A surface that mixes charged and hydrophobic side chains poses a double problem: a binder must cover the nonpolar groups without stranding the neighbouring charges away from water. The largely helical site on this bacterial YopX protein domain-containing protein is such a surface, and the binder is a nanobody. All structures and binding changes described here are computed predictions, not measurements.

Target sequence: MTIRYFRRVEERINESAWLIEQKNTVTEYDEDADVGFIGGRIQFKDGSVFHFKEILIGEKRHYRFHYMDGENNLISRWDTAPHHKELKTFPYHVHLADAVKECESVTLIGILDKIETIVIDRLEDLS

Starting nanobody: QLQLVESGGGLVQAGGSMRLSCAASGTLDIKAMGWHRQAPGKQRELVARIAKGYPYYDDSVKGRFTISRDNTKNTVYLQMNSLKVEDTAVYYCAALVLKSNGDNPLTEYWGQGTQVTVSS

The two are predicted to dock like this:
Amino acid sequence: MTIRYFRRVEERINESAWLIEQKNTVTEYDEDADVGFIGGRIQFKDGSVFHFKEILIGEKRHYRFHYMDGENNLISRWDTAPHHKELKTFPYHVHLADAVKECESVTLIGILDKIETIVIDRLEDLS
Amino acid sequence: QLQLVESGGGLVQAGGSMRLSCAASGTLDIKAMGWHRQAPGKQRELVARIAKGYPYYDDSVKGRFTISRDNTKNTVYLQMNSLKVEDTAVYYCAALVLKSNGDNPLTEYWGQGTQVTVSS
């Protein structure tokens, strides 16, 4: 399951290759411990940057997804950080530029889908 | 719903040229249009894609193929020059459409495919 998931993520990133300026991804899986890691950095052709890290420990997920514009201003961040235990969606939440809001759990593939839309619209405006 | 009407294709000698066309009909928000191809025994691959005026080409076709889009007609064109035998494939028109029903993902719509055969 973990290796199939990492393969799906890498395939999804390759589907966006037409919008990508540079990328670096790393995957690791310890089969004996059932611990997986996928992380990377993607720079898109509109200048925006996506950093991601996701750790799979059995059935539990821990992640930090961080999307910035070309001037390094935060657009959105999604993580499982414990410092927002008061939210009903704890540990799942999203950081907007001026607020932390409750959100349902997100997937890395779902975030890549949202970013693709943003990048396409941004490139249409520049053209 | 979106319908993609493909035209062009056929048999051409190596070194020759061919032009493919694809017209989209419907009222959906089309963000990009392009072409994929599938050679016998291979997986379908992206050949070229264009958002409004921003083109992308696979490395294997750069400098030989030119994609263009007439946004007023929702029509995409693929001009294929200096054709090689390895360009032989079924070419599929594809459109990336923004759906408005909830999670806002891009969805691909596909044409029926057009055979392009390059003979040596």

Numbering is sequential along each chain and follows no antibody scheme. Initially, binder Ala32, Arg49 and Tyr56 surround target Trp18, while Lys31 in CDR1 lies against target Ile120 and forms a salt bridge with Asp121. In CDR2, Lys52 meets target Glu124, and Tyr54 meets target Lys45 and Leu123. Leu106 in CDR3 rests on target Glu116 and Thr117.

Round 1 changes binder Arg49 to Val and Leu98 to His. With these edits, the target is predicted to find the nanobody a far looser partner. Arg49 originally lies against target Trp18, and Leu98 grazes Thr117. The variant cannot be placed reliably, so its contacts offer no explanation, and neither edit can be blamed alone.

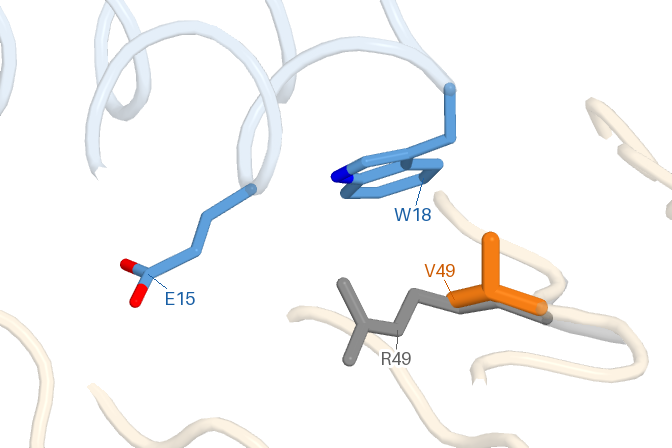
Arg49 to Val on the earlier pose, with the old side chain gray, the new orange, and target Glu15 and Trp18 blue. In every panel, a dashed line is a polar contact in that particular model; the discussion ignores those that don't recur across predictions.

In round 2, the predicted affinity of the Lys52 to Arg variant comes out behind the running best, still the starting design. Lysine lies along target Glu124, whereas the arginine variant has no dependable pose. Preserving the charge is apparently not enough.

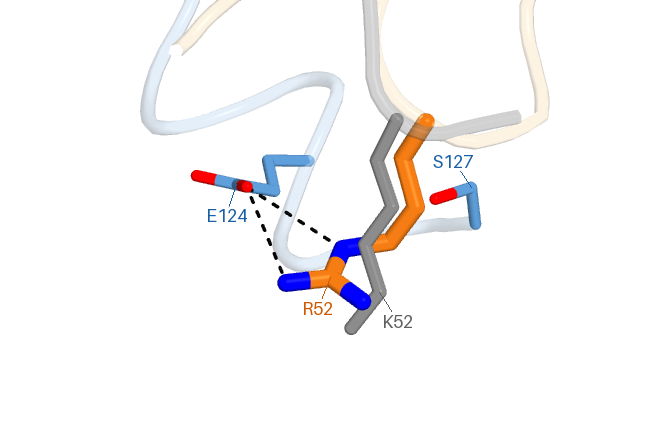
Lys52 to Arg, near target Glu124 and Ser127.

The sequence containing Gly53 to Arg, in round 3, is predicted to bind far more tightly and becomes the running best. Glycine only brushes target Ser127. Arg53 and its neighbour Lys52 now make backbone hydrogen bonds to target Glu124, and binder Ala51 settles against it, although Tyr54 leaves target Lys45. A positive, less flexible residue may help position CDR2 at this acidic helix end.

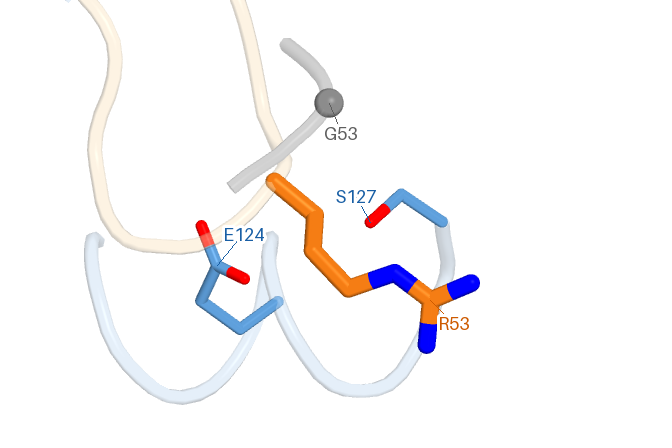
Gly53 to Arg, near target Glu124 and Ser127.

Round 4 sets Tyr54 to Pro and Tyr56 to Pro against the running best, which holds a large predicted advantage. The tyrosines cover target Leu123 and Trp18, and Tyr54 also makes a backbone hydrogen bond to Glu124. No reliable pose emerges with the prolines, which remove the aromatic rings and may distort the backbone.

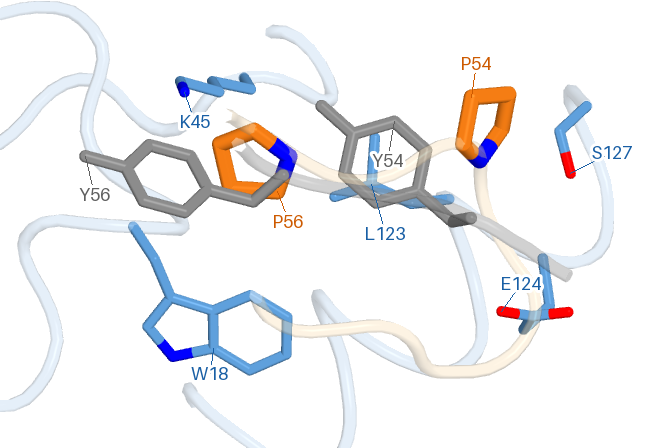
Tyr54 to Pro and Tyr56 to Pro on the earlier pose, with target Trp18, Lys45, Leu123, Glu124 and Ser127.

The predicted consequence of round 5, Ala51 to Ser with Arg53 to Gly, is greatly weakened binding. Serine keeps alanine's contact with target Glu124 and adds a hydrogen bond, while glycine retains the backbone bond. Read alongside round 3, this suggests that the arginine side chain matters, though serine's effect is not isolated.

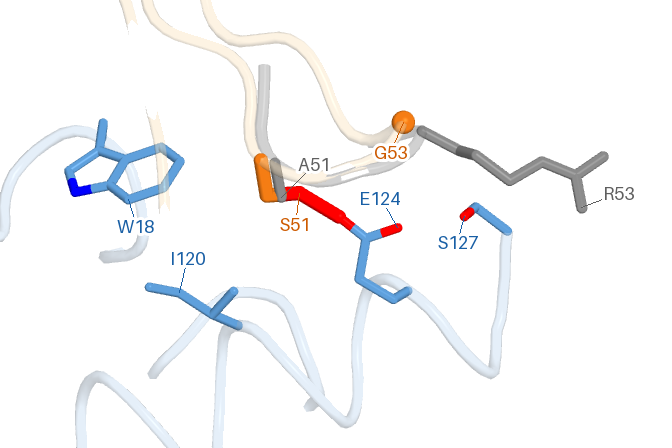
Ala51 to Ser and Arg53 to Gly, with target Trp18, Ile120, Glu124 and Ser127.

If Asp103 to Glu and Leu106 to Ile are introduced, as in round 6, the expected result is a looser partner. Position 103 loses its salt bridge to target Lys114, and isoleucine only skims target Glu116 and Thr117, where leucine sits closely. A new contact between binder Pro105 and target Asp113 seems insufficient compensation.

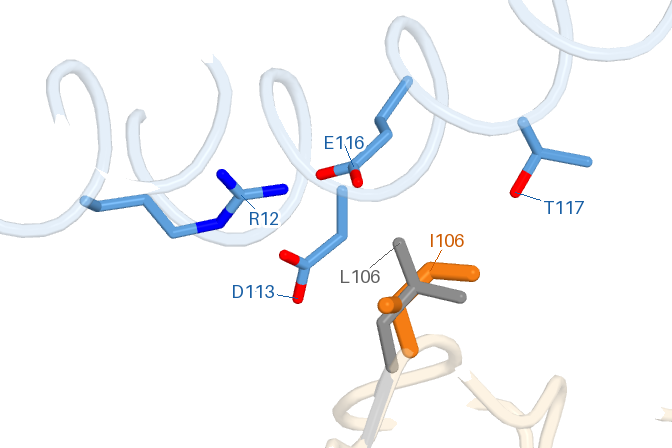
Leu106 to Ile, with target Arg12, Asp113, Glu116 and Thr117.

Round 7 combines Tyr56 to Phe with Leu106 to Met, and modelled affinity falls far behind. Phenylalanine still covers target Trp18, but methionine makes only glancing contact with Asp113, Thr117 and Ile120. The cost may lie in losing leucine's fit, tyrosine's hydroxyl, or both.

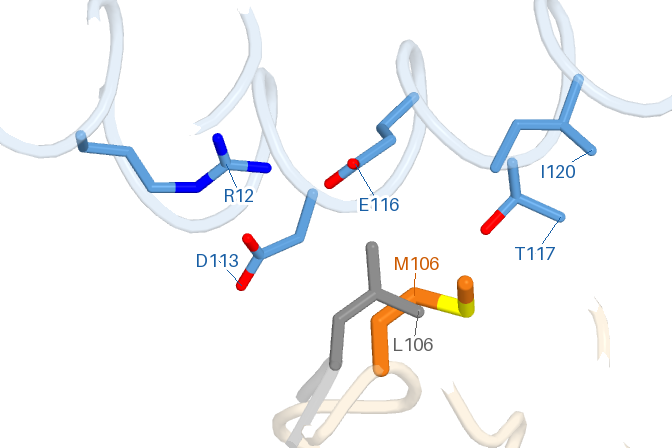
Leu106 to Met, with target Arg12, Asp113, Glu116, Thr117 and Ile120.

In round 8, the sequence containing Asp103 to Ile binds with about the same predicted tightness and is not kept. The salt bridge to target Lys114 gives way to a faint touch on Gly110, while binder Pro105 gains target Asp113. That bridge therefore appears dispensable.

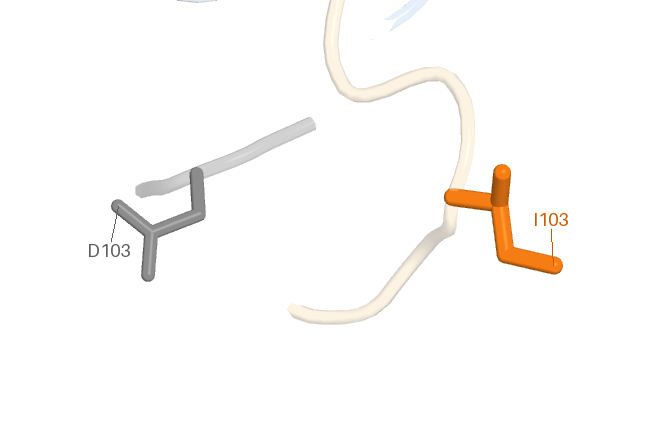
Asp103 to Ile, with the old binder laid onto the new pose and no target residue close enough to draw.

Round 9 compares Ala51 to Phe plus Leu106 to Asn with the running best, and the predicted advantage stays with the latter. Phenylalanine reaches beyond target Glu124 to Trp18, Ile120 and Leu123, and asparagine replaces packing with hydrogen bonds to target Glu116 and Thr117. However, the pose shifts: binder Lys31 trades target Asp121 for Glu124, Lys52 loses its backbone bond, and Tyr54 leaves target Leu123. New contacts can come at the expense of established ones.

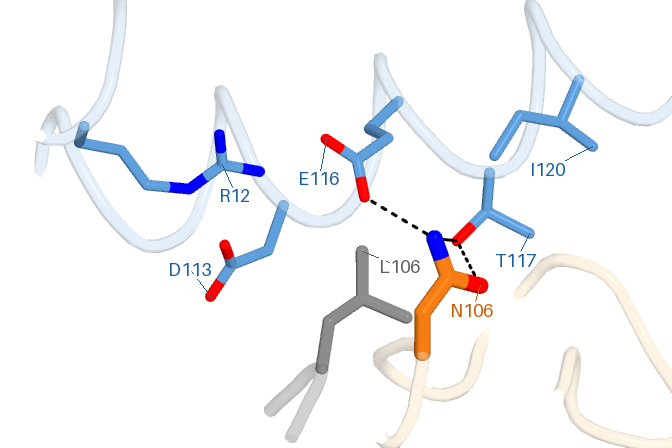
Leu106 to Asn, with target Arg12, Asp113, Glu116, Thr117 and Ile120.

The computed consequence of Ser100 to Glu, in round 10, is essentially preserved binding, and the running best stands. Neither residue steadily engages the target, although binder Leu106 gains a backbone hydrogen bond to target Asp113.

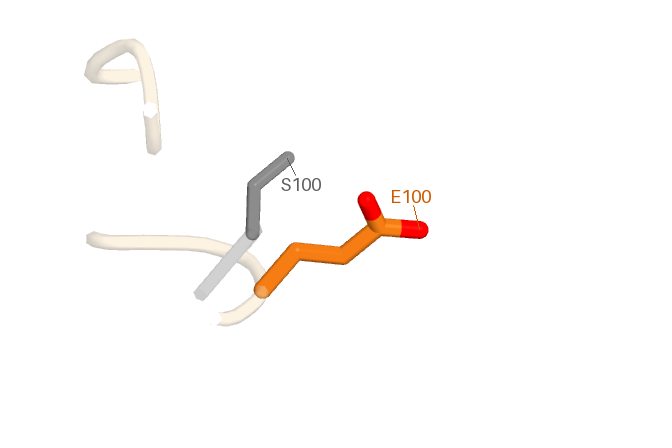
Ser100 to Glu, with no target residue close enough to draw.

Given Lys52 to Arg and Leu106 to Ile in round 11, the target is expected to find the binder a looser partner. Arginine keeps the interactions with target Glu124, and isoleucine those with Glu116 and Thr117, so the contacts do not explain the loss.

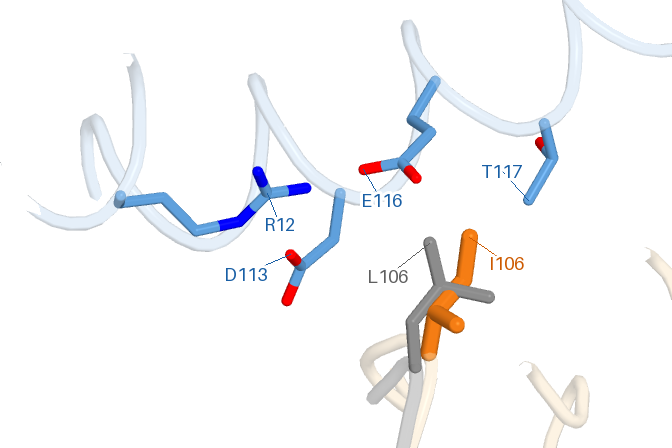
Leu106 to Ile, with target Arg12, Asp113, Glu116 and Thr117.

In round 12, the predicted affinity of the Arg53 to Asp variant comes out far behind. Arg53 makes a backbone bond to target Glu124, while the variant has no trustworthy placement. Repulsion between carboxylates is a plausible cause.

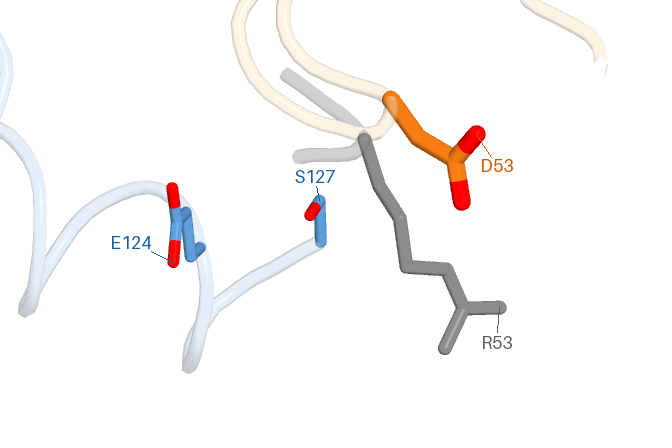
Arg53 to Asp, near target Glu124 and Ser127.

The round 13 sequence, containing Gly102 to Pro and Asn104 to Tyr, is predicted to bind more tightly, and both edits carry forward. Previously, glycine has no stable contact and asparagine just reaches target Asp113. Now Pro102 makes a backbone hydrogen bond to target Lys114, and Tyr104 lies across target Thr107, Ile109 and Gly110, hydrogen bonding to the threonine. Binder Pro105 also settles on target Asp113 and Lys114. Loop stiffening and aromatic coverage may both contribute.

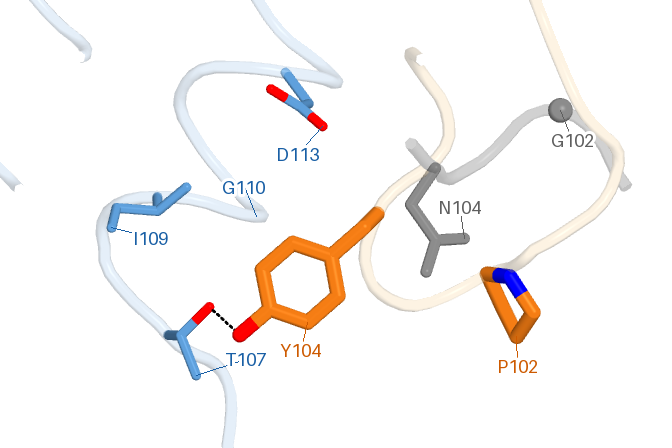
Asn104 to Tyr and Gly102 to Pro, with target Thr107, Ile109, Gly110 and Asp113.

Round 14, Pro105 to Asn versus the new running best, is roughly a predicted tie, so proline stays. Asparagine only grazes target Asp113, and the hydrogen bonds from binder Pro102 and Tyr104 disappear. New packing of Tyr104 against target Asp113, Lys114 and Thr117 may offset this.

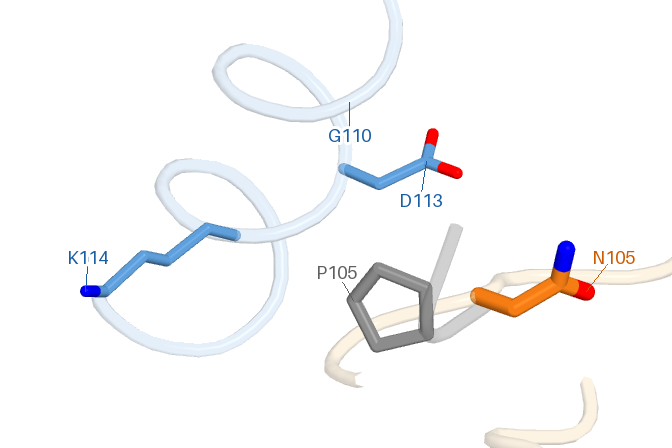
Pro105 to Asn, with target Gly110, Asp113 and Lys114.

In round 15, the modelled consequence of Arg49 to Val alone is weakened binding. Both side chains touch target Trp18, which binder Tyr54 now also reaches, so the contacts leave the decline unexplained. Losing a positive charge near target Glu15 and Glu116 is one possible reason.

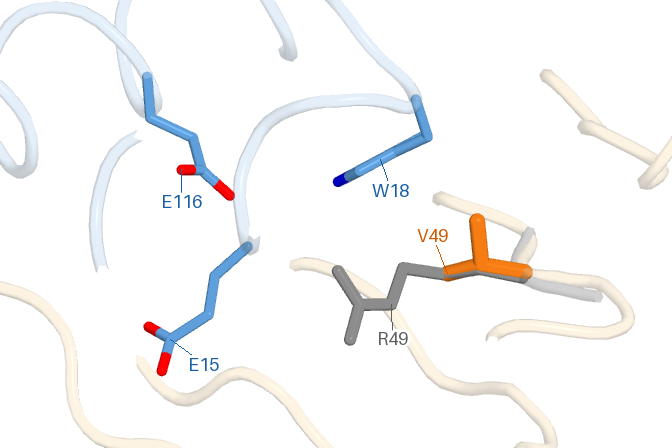
Arg49 to Val, with target Glu15, Trp18 and Glu116.

If Leu106 to Asn is made alone, as in round 16, the binder is predicted to be a looser partner. Asparagine adds hydrogen bonds to target Asp113 and Glu116 but gives up leucine's packing against Glu116 and Thr117. Binder Pro102 and Tyr104 also lose their hydrogen bonds. Polar bonding seems a poor substitute for leucine's nonpolar fit.

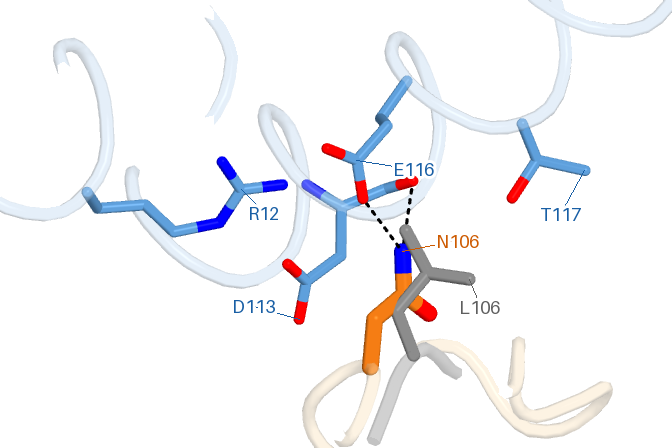
Leu106 to Asn, with target Arg12, Asp113, Glu116 and Thr117.

Round 17 returns to Asp103 to Ile, and predicted affinity comes out ahead, making this the running best. Aspartate, by now without its salt bridge, merely brushes target Gly110, whereas isoleucine rests against target Ser105. The contrast with round 8 suggests that the flanking Pro102 and Tyr104 place this position where a nonpolar side chain is useful.

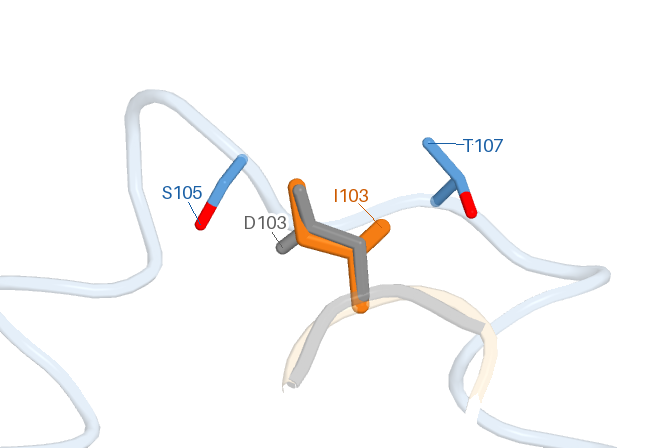
Asp103 to Ile, near target Ser105 and Thr107.

In round 18, the sequence containing Asn101 to Asp is predicted to bind about as tightly and is not kept. Neither side chain holds a lasting contact with the target, which probably explains the indifference.

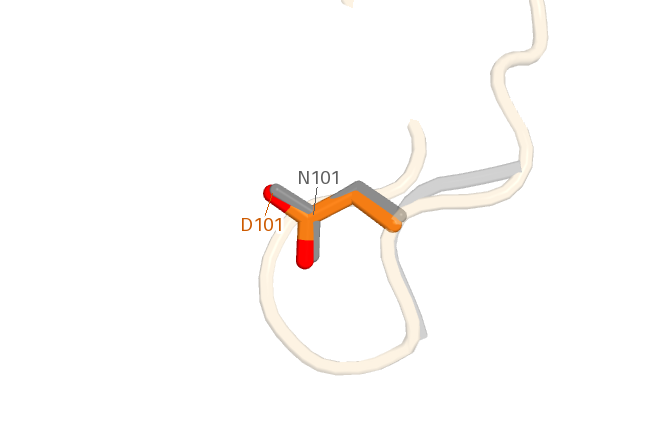
Asn101 to Asp, with no target residue close enough to draw.

The best design overall is that of round 17, carrying Gly53 to Arg, Gly102 to Pro, Asp103 to Ile and Asn104 to Tyr. Its interface is modelled with confidence, and its predicted binding is far stronger than at the start.

Final nanobody: QLQLVESGGGLVQAGGSMRLSCAASGTLDIKAMGWHRQAPGKQRELVARIAKRYPYYDDSVKGRFTISRDNTKNTVYLQMNSLKVEDTAVYYCAALVLKSNPIYPLTEYWGQGTQVTVSS

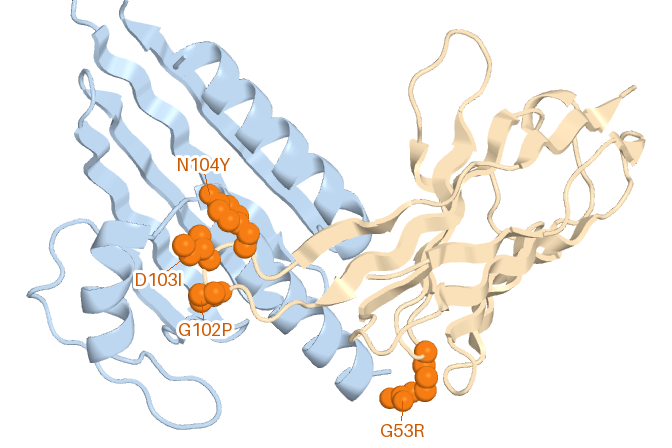
The final complex, with the target pale blue, the binder pale orange and the changed side chains as orange spheres.

The predictions favor a binder that holds target Glu124 through the CDR2 backbone, with arginine at position 53, which also forms a salt bridge to it in the final model. They favor retaining binder Arg49 and Tyr56 around target Trp18, along with Lys52 and Tyr54, although the tyrosines are tested only in paired edits. Binder Lys31 still pairs with target Asp121 but is never varied. In CDR3, the preference is for proline, isoleucine and tyrosine together at positions 102 to 104, and for leucine at 106 against target Asp113, Glu116 and Thr117. Binder positions 100, 101 and 105 tolerate the substitutions tried.

The predictions disfavor aspartate or glycine at 53, valine at 49, arginine at 52, paired prolines at 54 and 56, and asparagine at 106. Every variant replacing Leu106 fares worse, even with another hydrophobic residue, though those hydrophobic replacements always accompany a second edit.